A Nanobody Against a Bacterial Nucleotidyltransferase Domain, Round by Round

The target was a nucleotidyltransferase domain-containing protein from Bacteria, and the binder was a nanobody, a single antibody domain that grips mainly through three loops, CDR1 to CDR3. A model predicted every structure described here, and each reported effect rests on its scoring of the interface; nothing was measured. Residues are numbered sequentially along each chain, not by an antibody scheme.

Target sequence: MGSLDQATLSADERTVLERFVDTLHLRLGDELDAVWLFGSRARGERVTALSDVDVLVIAKDATWSGSTRIHEALHDVAHEVALSKVAWAFSVHVHDSSWIDQRRAIESFFVAEVDRDHIDLTPA

Starting nanobody sequence: QVQLQESGGGLVQPGGSLRLSCAASGSIFRILAMGWYRQPPGKQREWVATINKQGFPFYADSVKGRFAISRDNAKNTVYLQMNDLKPEDTAVYYCNAGRRGESSWGQGTQVTVSS

In the starting pose, CDR2 did much of the work. F56 and F58 lay against a helical face of the target, F56 touching W64, S67, T68 and H71, and F58 touching H71, E72 and H75. Between the loop and that face, N52 hydrogen-bonded to H71. K53 formed a salt bridge with the target's D52, and Q54 reached H71, S91 and V92. From CDR1, F29 and R30 rested on L50, while L32 and A33 sat against W88. In CDR3, R100 paired with D52 and hydrogen-bonded to the backbone of A49 and S51, although the target's positively charged R41 was close by. This design was the first template, the version to which each new replacement was applied and compared.

Round 1. The replacement was N52L, in CDR2. With N52L introduced, the predicted affinity of the binder for the target fell sharply. N52 had hydrogen-bonded to the target's H71. Leucine has no polar side-chain group to make that bond, which probably contributed to the loss. The model did not settle on a reliable placement for the variant, so its new contacts cannot be read. The template stayed unchanged.

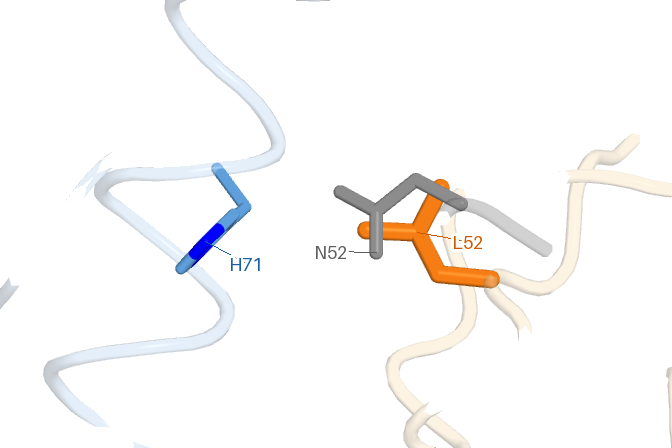
Close-up of N52L beside the target's H71, with the old side chain in gray, the new one in orange and the target's residues in blue. Each close-up shows one of several predicted models, with close polar atoms joined by dashes; the discussion ignores those that don't recur across predictions.

Round 2. Three replacements came together: R30Y in CDR1, and N52R and G55F in CDR2. Within the binder, this combined change was predicted to decrease affinity for the target by a large margin. Before it, R30 rested on L50, N52 bonded to H71, and G55 came only marginally near W64. The three substitutes are all bulky, and crowding is a plausible cause, but the round cannot say which one did the harm. No dependable pose emerged, and the template was kept.

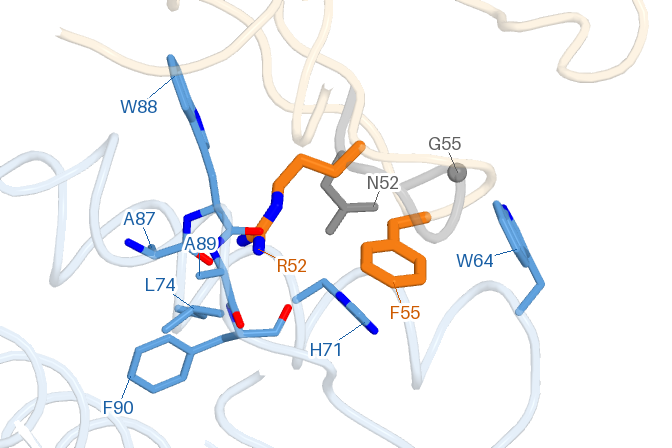
Close-up of N52R and G55F, laid onto the earlier design's pose, near the target's W64, H71 and W88.

Round 3. The replacement was F56M, at the CDR2 position lying against W64, S67, T68 and H71. The predicted consequence of F56M was much weaker binding. Methionine is also hydrophobic, so greasiness alone does not seem to be enough here; the flat aromatic ring of phenylalanine, set against W64 and H71, may be what matters. The variant's own contacts could not be modelled with confidence. F56 remained in the template.

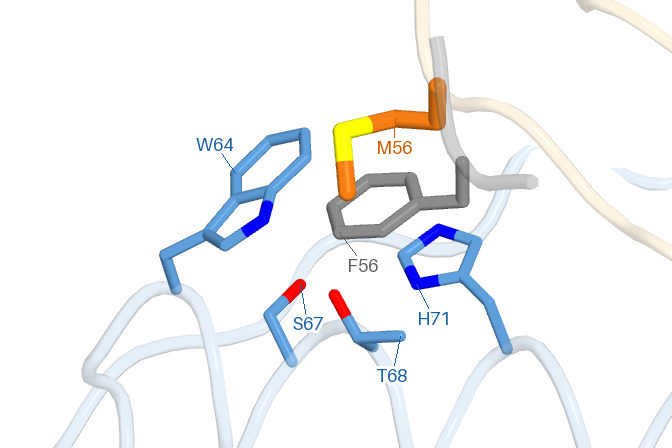
Close-up of F56M with the target's W64, S67, T68 and H71.

Round 4. Three CDR3 replacements were made together: N96Q, R99Q and S103D. Following them, the complex with the target was predicted to be more stable. D103 formed a salt bridge with the target's K85, where S103 had only been nearby. The backbones of Q99 and G101 also hydrogen-bonded to K85, while Q96 still merely skirted W88. R100 now rested on L50 and was no longer crowded by R41, though R30 lost its own contact with L50. The new pairing of opposite charges is a likely contributor, but the credit belongs to the set. All three replacements entered the template.

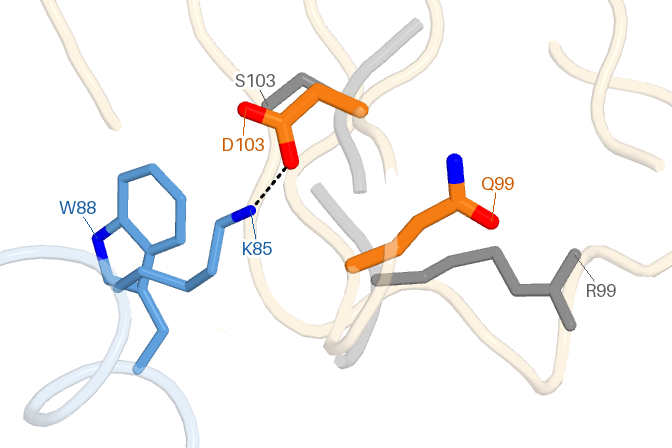
Close-up of R99Q and S103D beside the target's K85 and W88.

Round 5. The replacements were N52Y in CDR2, with Q99D and R100Y in CDR3. Our model suggests that this trio greatly hinders recognition of the target. In the template, R100 paired with D52, bonded to the backbone of A49 and S51, and lay against A49 and L50, while the Q99 backbone bonded to K85. Tyrosine carries no positive charge to pair with D52, a probable part of the loss, though the effects of the three changes cannot be separated. With no trustworthy pose for the variant, the template stood.

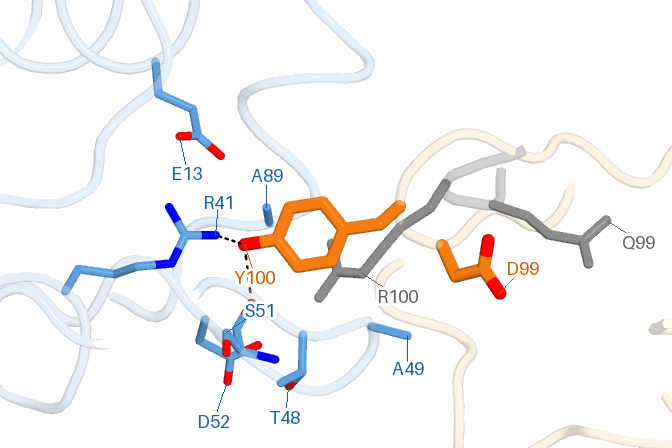
Close-up of Q99D and R100Y, with target residues including R41, A49, S51 and D52.

Round 6. F56Q in CDR2 was combined with G98F and G101E in CDR3. With these replacements introduced, the predicted affinity of the binder for the target fell steeply. F56 had covered W64, S67, T68 and H71, and the G101 backbone had bonded to K85; G98 only neared W88. Swapping an aromatic ring for a polar chain at position 56 probably hurt, but the two glycine changes may have done so too. The variant's placement was uncertain, and the template did not change.

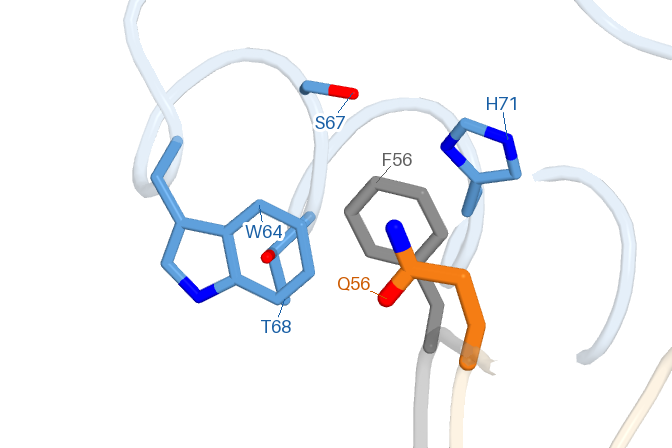
Close-up of F56Q with the target's W64, S67, T68 and H71.

Round 7. The replacement was F58Y, in CDR2. Within the binder, the F58Y change was predicted to increase affinity for the target. F58 had rested on H71, E72 and H75. Y58 kept its contact with H75 and added hydrogen bonds to H75 and W88, while N52 gained a bond to H75. W47, a framework residue, let go of H75. Tyrosine keeps the aromatic ring and adds a hydroxyl, which plausibly suits this partly polar patch. Y58 was carried forward in the template.

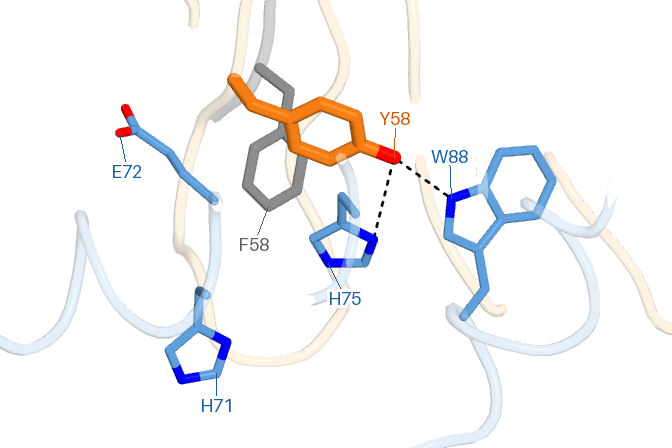
Close-up of F58Y with the target's H71, E72, H75 and W88.

Round 8. The replacements were A33N in CDR1, T50V in CDR2 and G98P in CDR3. The predicted consequence of this trio was greatly weakened binding. All three positions faced W88: A33 lay against it, while T50 and G98 were only close. Putting a polar asparagine where a small hydrophobic residue met tryptophan may have been costly, but the trial does not isolate it. The model offered no reliable pose, and the template was retained.

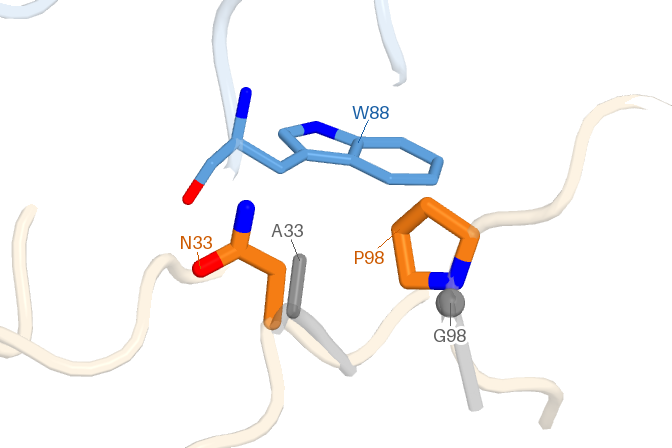
Close-up of A33N and G98P, laid onto the earlier design's pose, beside the target's W88.

Round 9. The replacement was F56Y, in CDR2. Following F56Y, the complex with the target was predicted to be about equally stable. Y56 touched the same residues as F56 had: W64, S67, T68 and H71. The aromatic ring was preserved, and the added hydroxyl found no new partner, which fits the lack of change. With no gain to carry forward, the template kept F56.

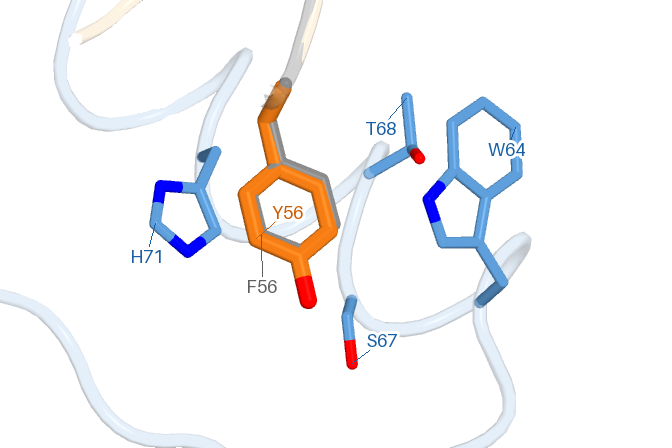
Close-up of F56Y with the target's W64, S67, T68 and H71.

Round 10. The replacement was Y58L, in CDR2. Our model suggests that Y58L severely hinders recognition of the target. L58 still rested on E72 and H75, but the hydrogen bonds from Y58 to H75 and W88 disappeared, as did the one from N52 to H75. Leucine offers neither an aromatic ring nor a polar group, so hydrophobic contact alone was probably a poor substitute. Y58 stayed in the template.

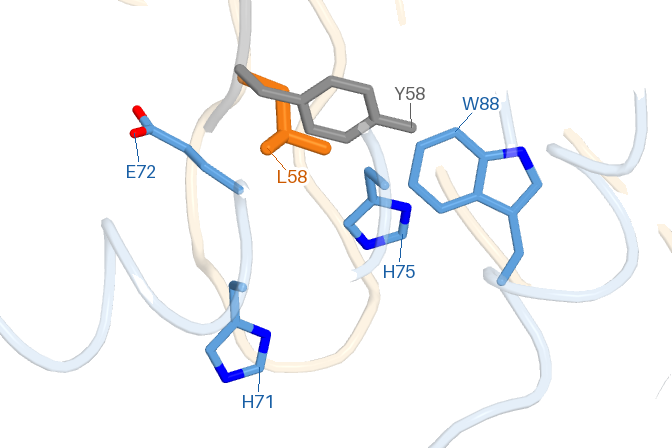
Close-up of Y58L with the target's H71, E72, H75 and W88.

Round 11. The replacement was P57K, in CDR2. With P57K introduced, the predicted affinity of the binder for the target dropped by a large margin. P57 had only grazed W64, T68 and E72. A lysine near the negatively charged E72 might look favorable on paper, so the contacts do not explain this result, and the variant had no confident placement to consult. The template kept P57.

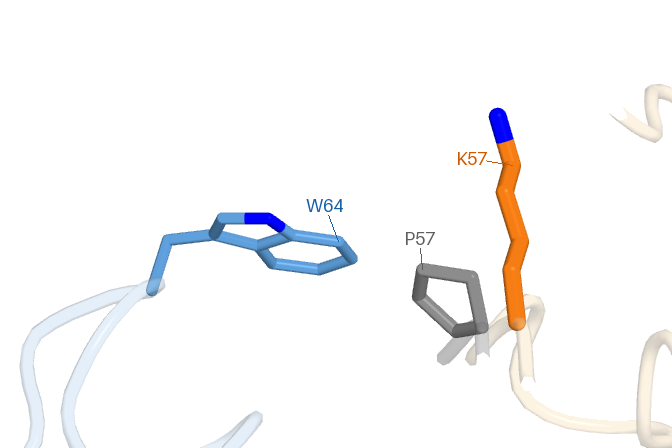
Close-up of P57K beside the target's W64.

Round 12. Three replacements came together: F29S and R30G in CDR1, and Y58H in CDR2. Within the binder, this combined change was predicted to increase affinity for the target. Positions 29 and 30 had no steady target contact before or after. H58 gave up the bonds Y58 had made to H75 and W88, but rested on H75 and D76 and hydrogen-bonded to D76. Elsewhere, W47 now met H79 and T50 met W88. Histidine is both aromatic and polar, which plausibly suits a site beside an acidic residue, though the CDR1 changes may also have contributed. All three joined the template.

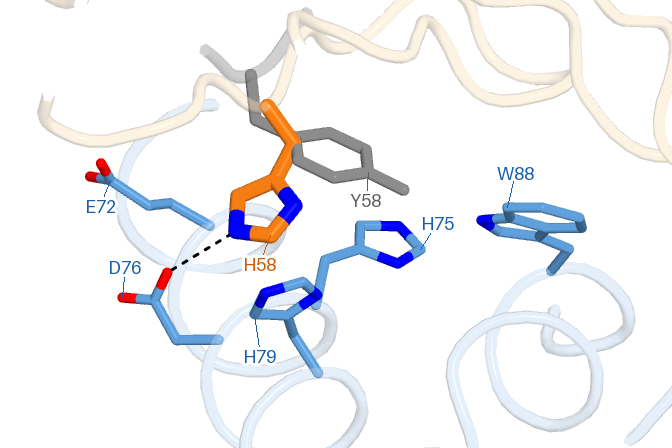
Close-up of Y58H with target residues including H75, D76, H79 and W88.

Round 13. The replacements were Q54K and F56I in CDR2, with G98S in CDR3. The predicted consequence of this set was far weaker binding. Q54 had touched H71, S91 and V92 and hydrogen-bonded to the backbone of V92, while F56 held its usual place against W64, S67, T68 and H71. Isoleucine is hydrophobic but not aromatic, a likely handicap at position 56, yet the shares of the other two changes are unknown. No pose could be trusted, and the template was unchanged.

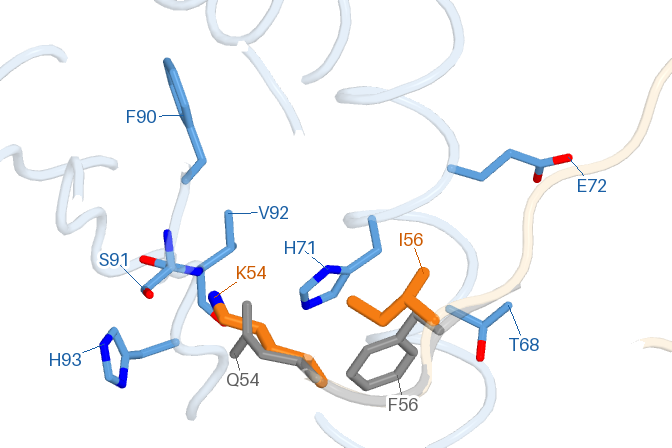
Close-up of Q54K and F56I, laid onto the earlier design's pose, with target residues including T68, H71, S91 and V92.

Round 14. The replacement was N52K, in CDR2. Following N52K, the complex with the target was predicted to be much less stable. N52 had been hydrogen-bonding to both H71 and H75. Lysine can also form hydrogen bonds, but it is longer and charged, so it may not fit where the compact asparagine did. Its contacts could not be modelled reliably. N52 was retained.

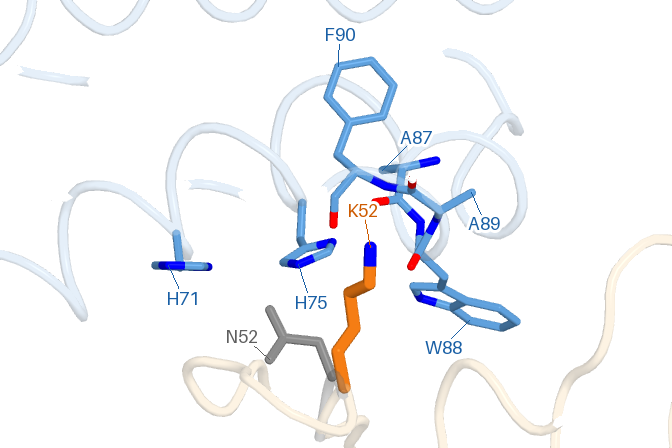
Close-up of N52K, laid onto the earlier design's pose, with target residues including H71, H75 and W88.

Round 15. The replacement was D103N, in CDR3. Our model suggests that D103N strongly hinders recognition of the target. D103 had formed a salt bridge with K85. Asparagine is close to aspartate in size but carries no negative charge, so the loss of that charge is the likeliest reason. The variant's pose was not dependable, and the template kept D103.

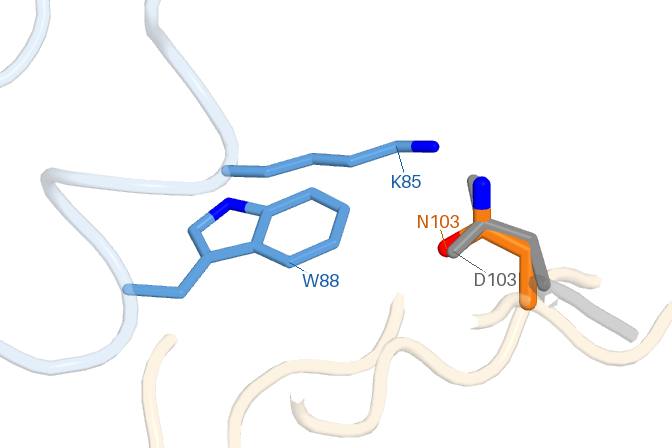
Close-up of D103N with the target's K85 and W88.

Round 16. The replacements were K53H in CDR2, with Q96N and R100P in CDR3. With these introduced, the predicted affinity of the binder for the target fell heavily. K53 and R100 had both formed salt bridges with D52, and R100 also hydrogen-bonded to the backbone of A49, L50 and S51. Proline can supply neither the charge nor those side-chain bonds, a probable part of the damage, though the changes were not tested apart. No confident pose was found, and the template stood.

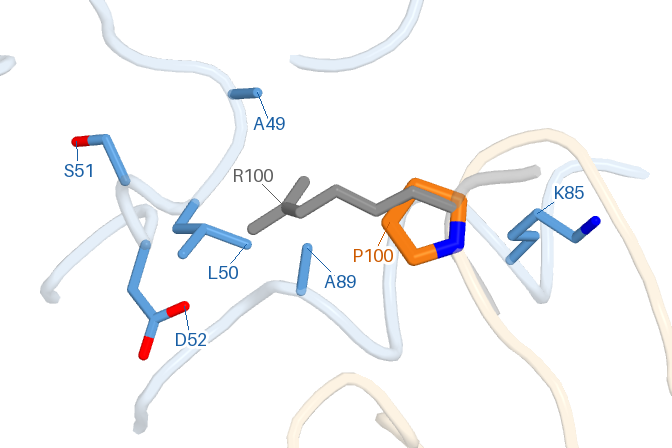
Close-up of R100P, laid onto the earlier design's pose, with target residues including A49, L50, S51 and D52.

The best design overall was therefore the template formed in round 12. It differs from the start by F29S, R30G, F58H, N96Q, R99Q and S103D, and its predicted binding is far stronger than that of the starting nanobody.

Final nanobody sequence: QVQLQESGGGLVQPGGSLRLSCAASGSISGILAMGWYRQPPGKQREWVATINKQGFPHYADSVKGRFAISRDNAKNTVYLQMNDLKPEDTAVYYCQAGQRGEDSWGQGTQVTVSS

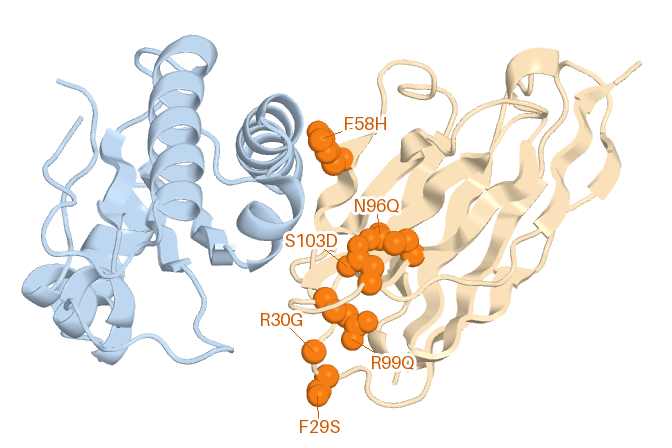
The whole final complex, with the target in pale blue, the binder in pale orange and the side chains that differ from the start as orange spheres.

What does this target want from a binder? The predictions favor an aromatic residue at position 56, against W64, S67, T68 and H71. Phenylalanine and tyrosine served about equally, methionine alone was much worse, and glutamine and isoleucine failed in combinations. Position 58 favors a ring that also has a polar group: tyrosine improved on phenylalanine, histidine did well alongside two CDR1 changes, and leucine fared badly.

Position 52 favors asparagine, bonded to H71 and H75. Leucine and lysine each failed alone, and arginine and tyrosine failed in company. At position 103, a negative charge facing K85 is favored, since even the closely matched asparagine lost heavily.

The positive charges of K53 and R100, both facing D52, look worth keeping, as does Q54 against H71, S91 and V92, but these positions were changed only alongside others. The same doubt covers the small residues near W88, A33 and G98. P57 is also best left alone, though the contacts do not show why. Above all, the predictions advise against trading the aromatic rings for merely greasy side chains, or the well-placed charges for neutral ones.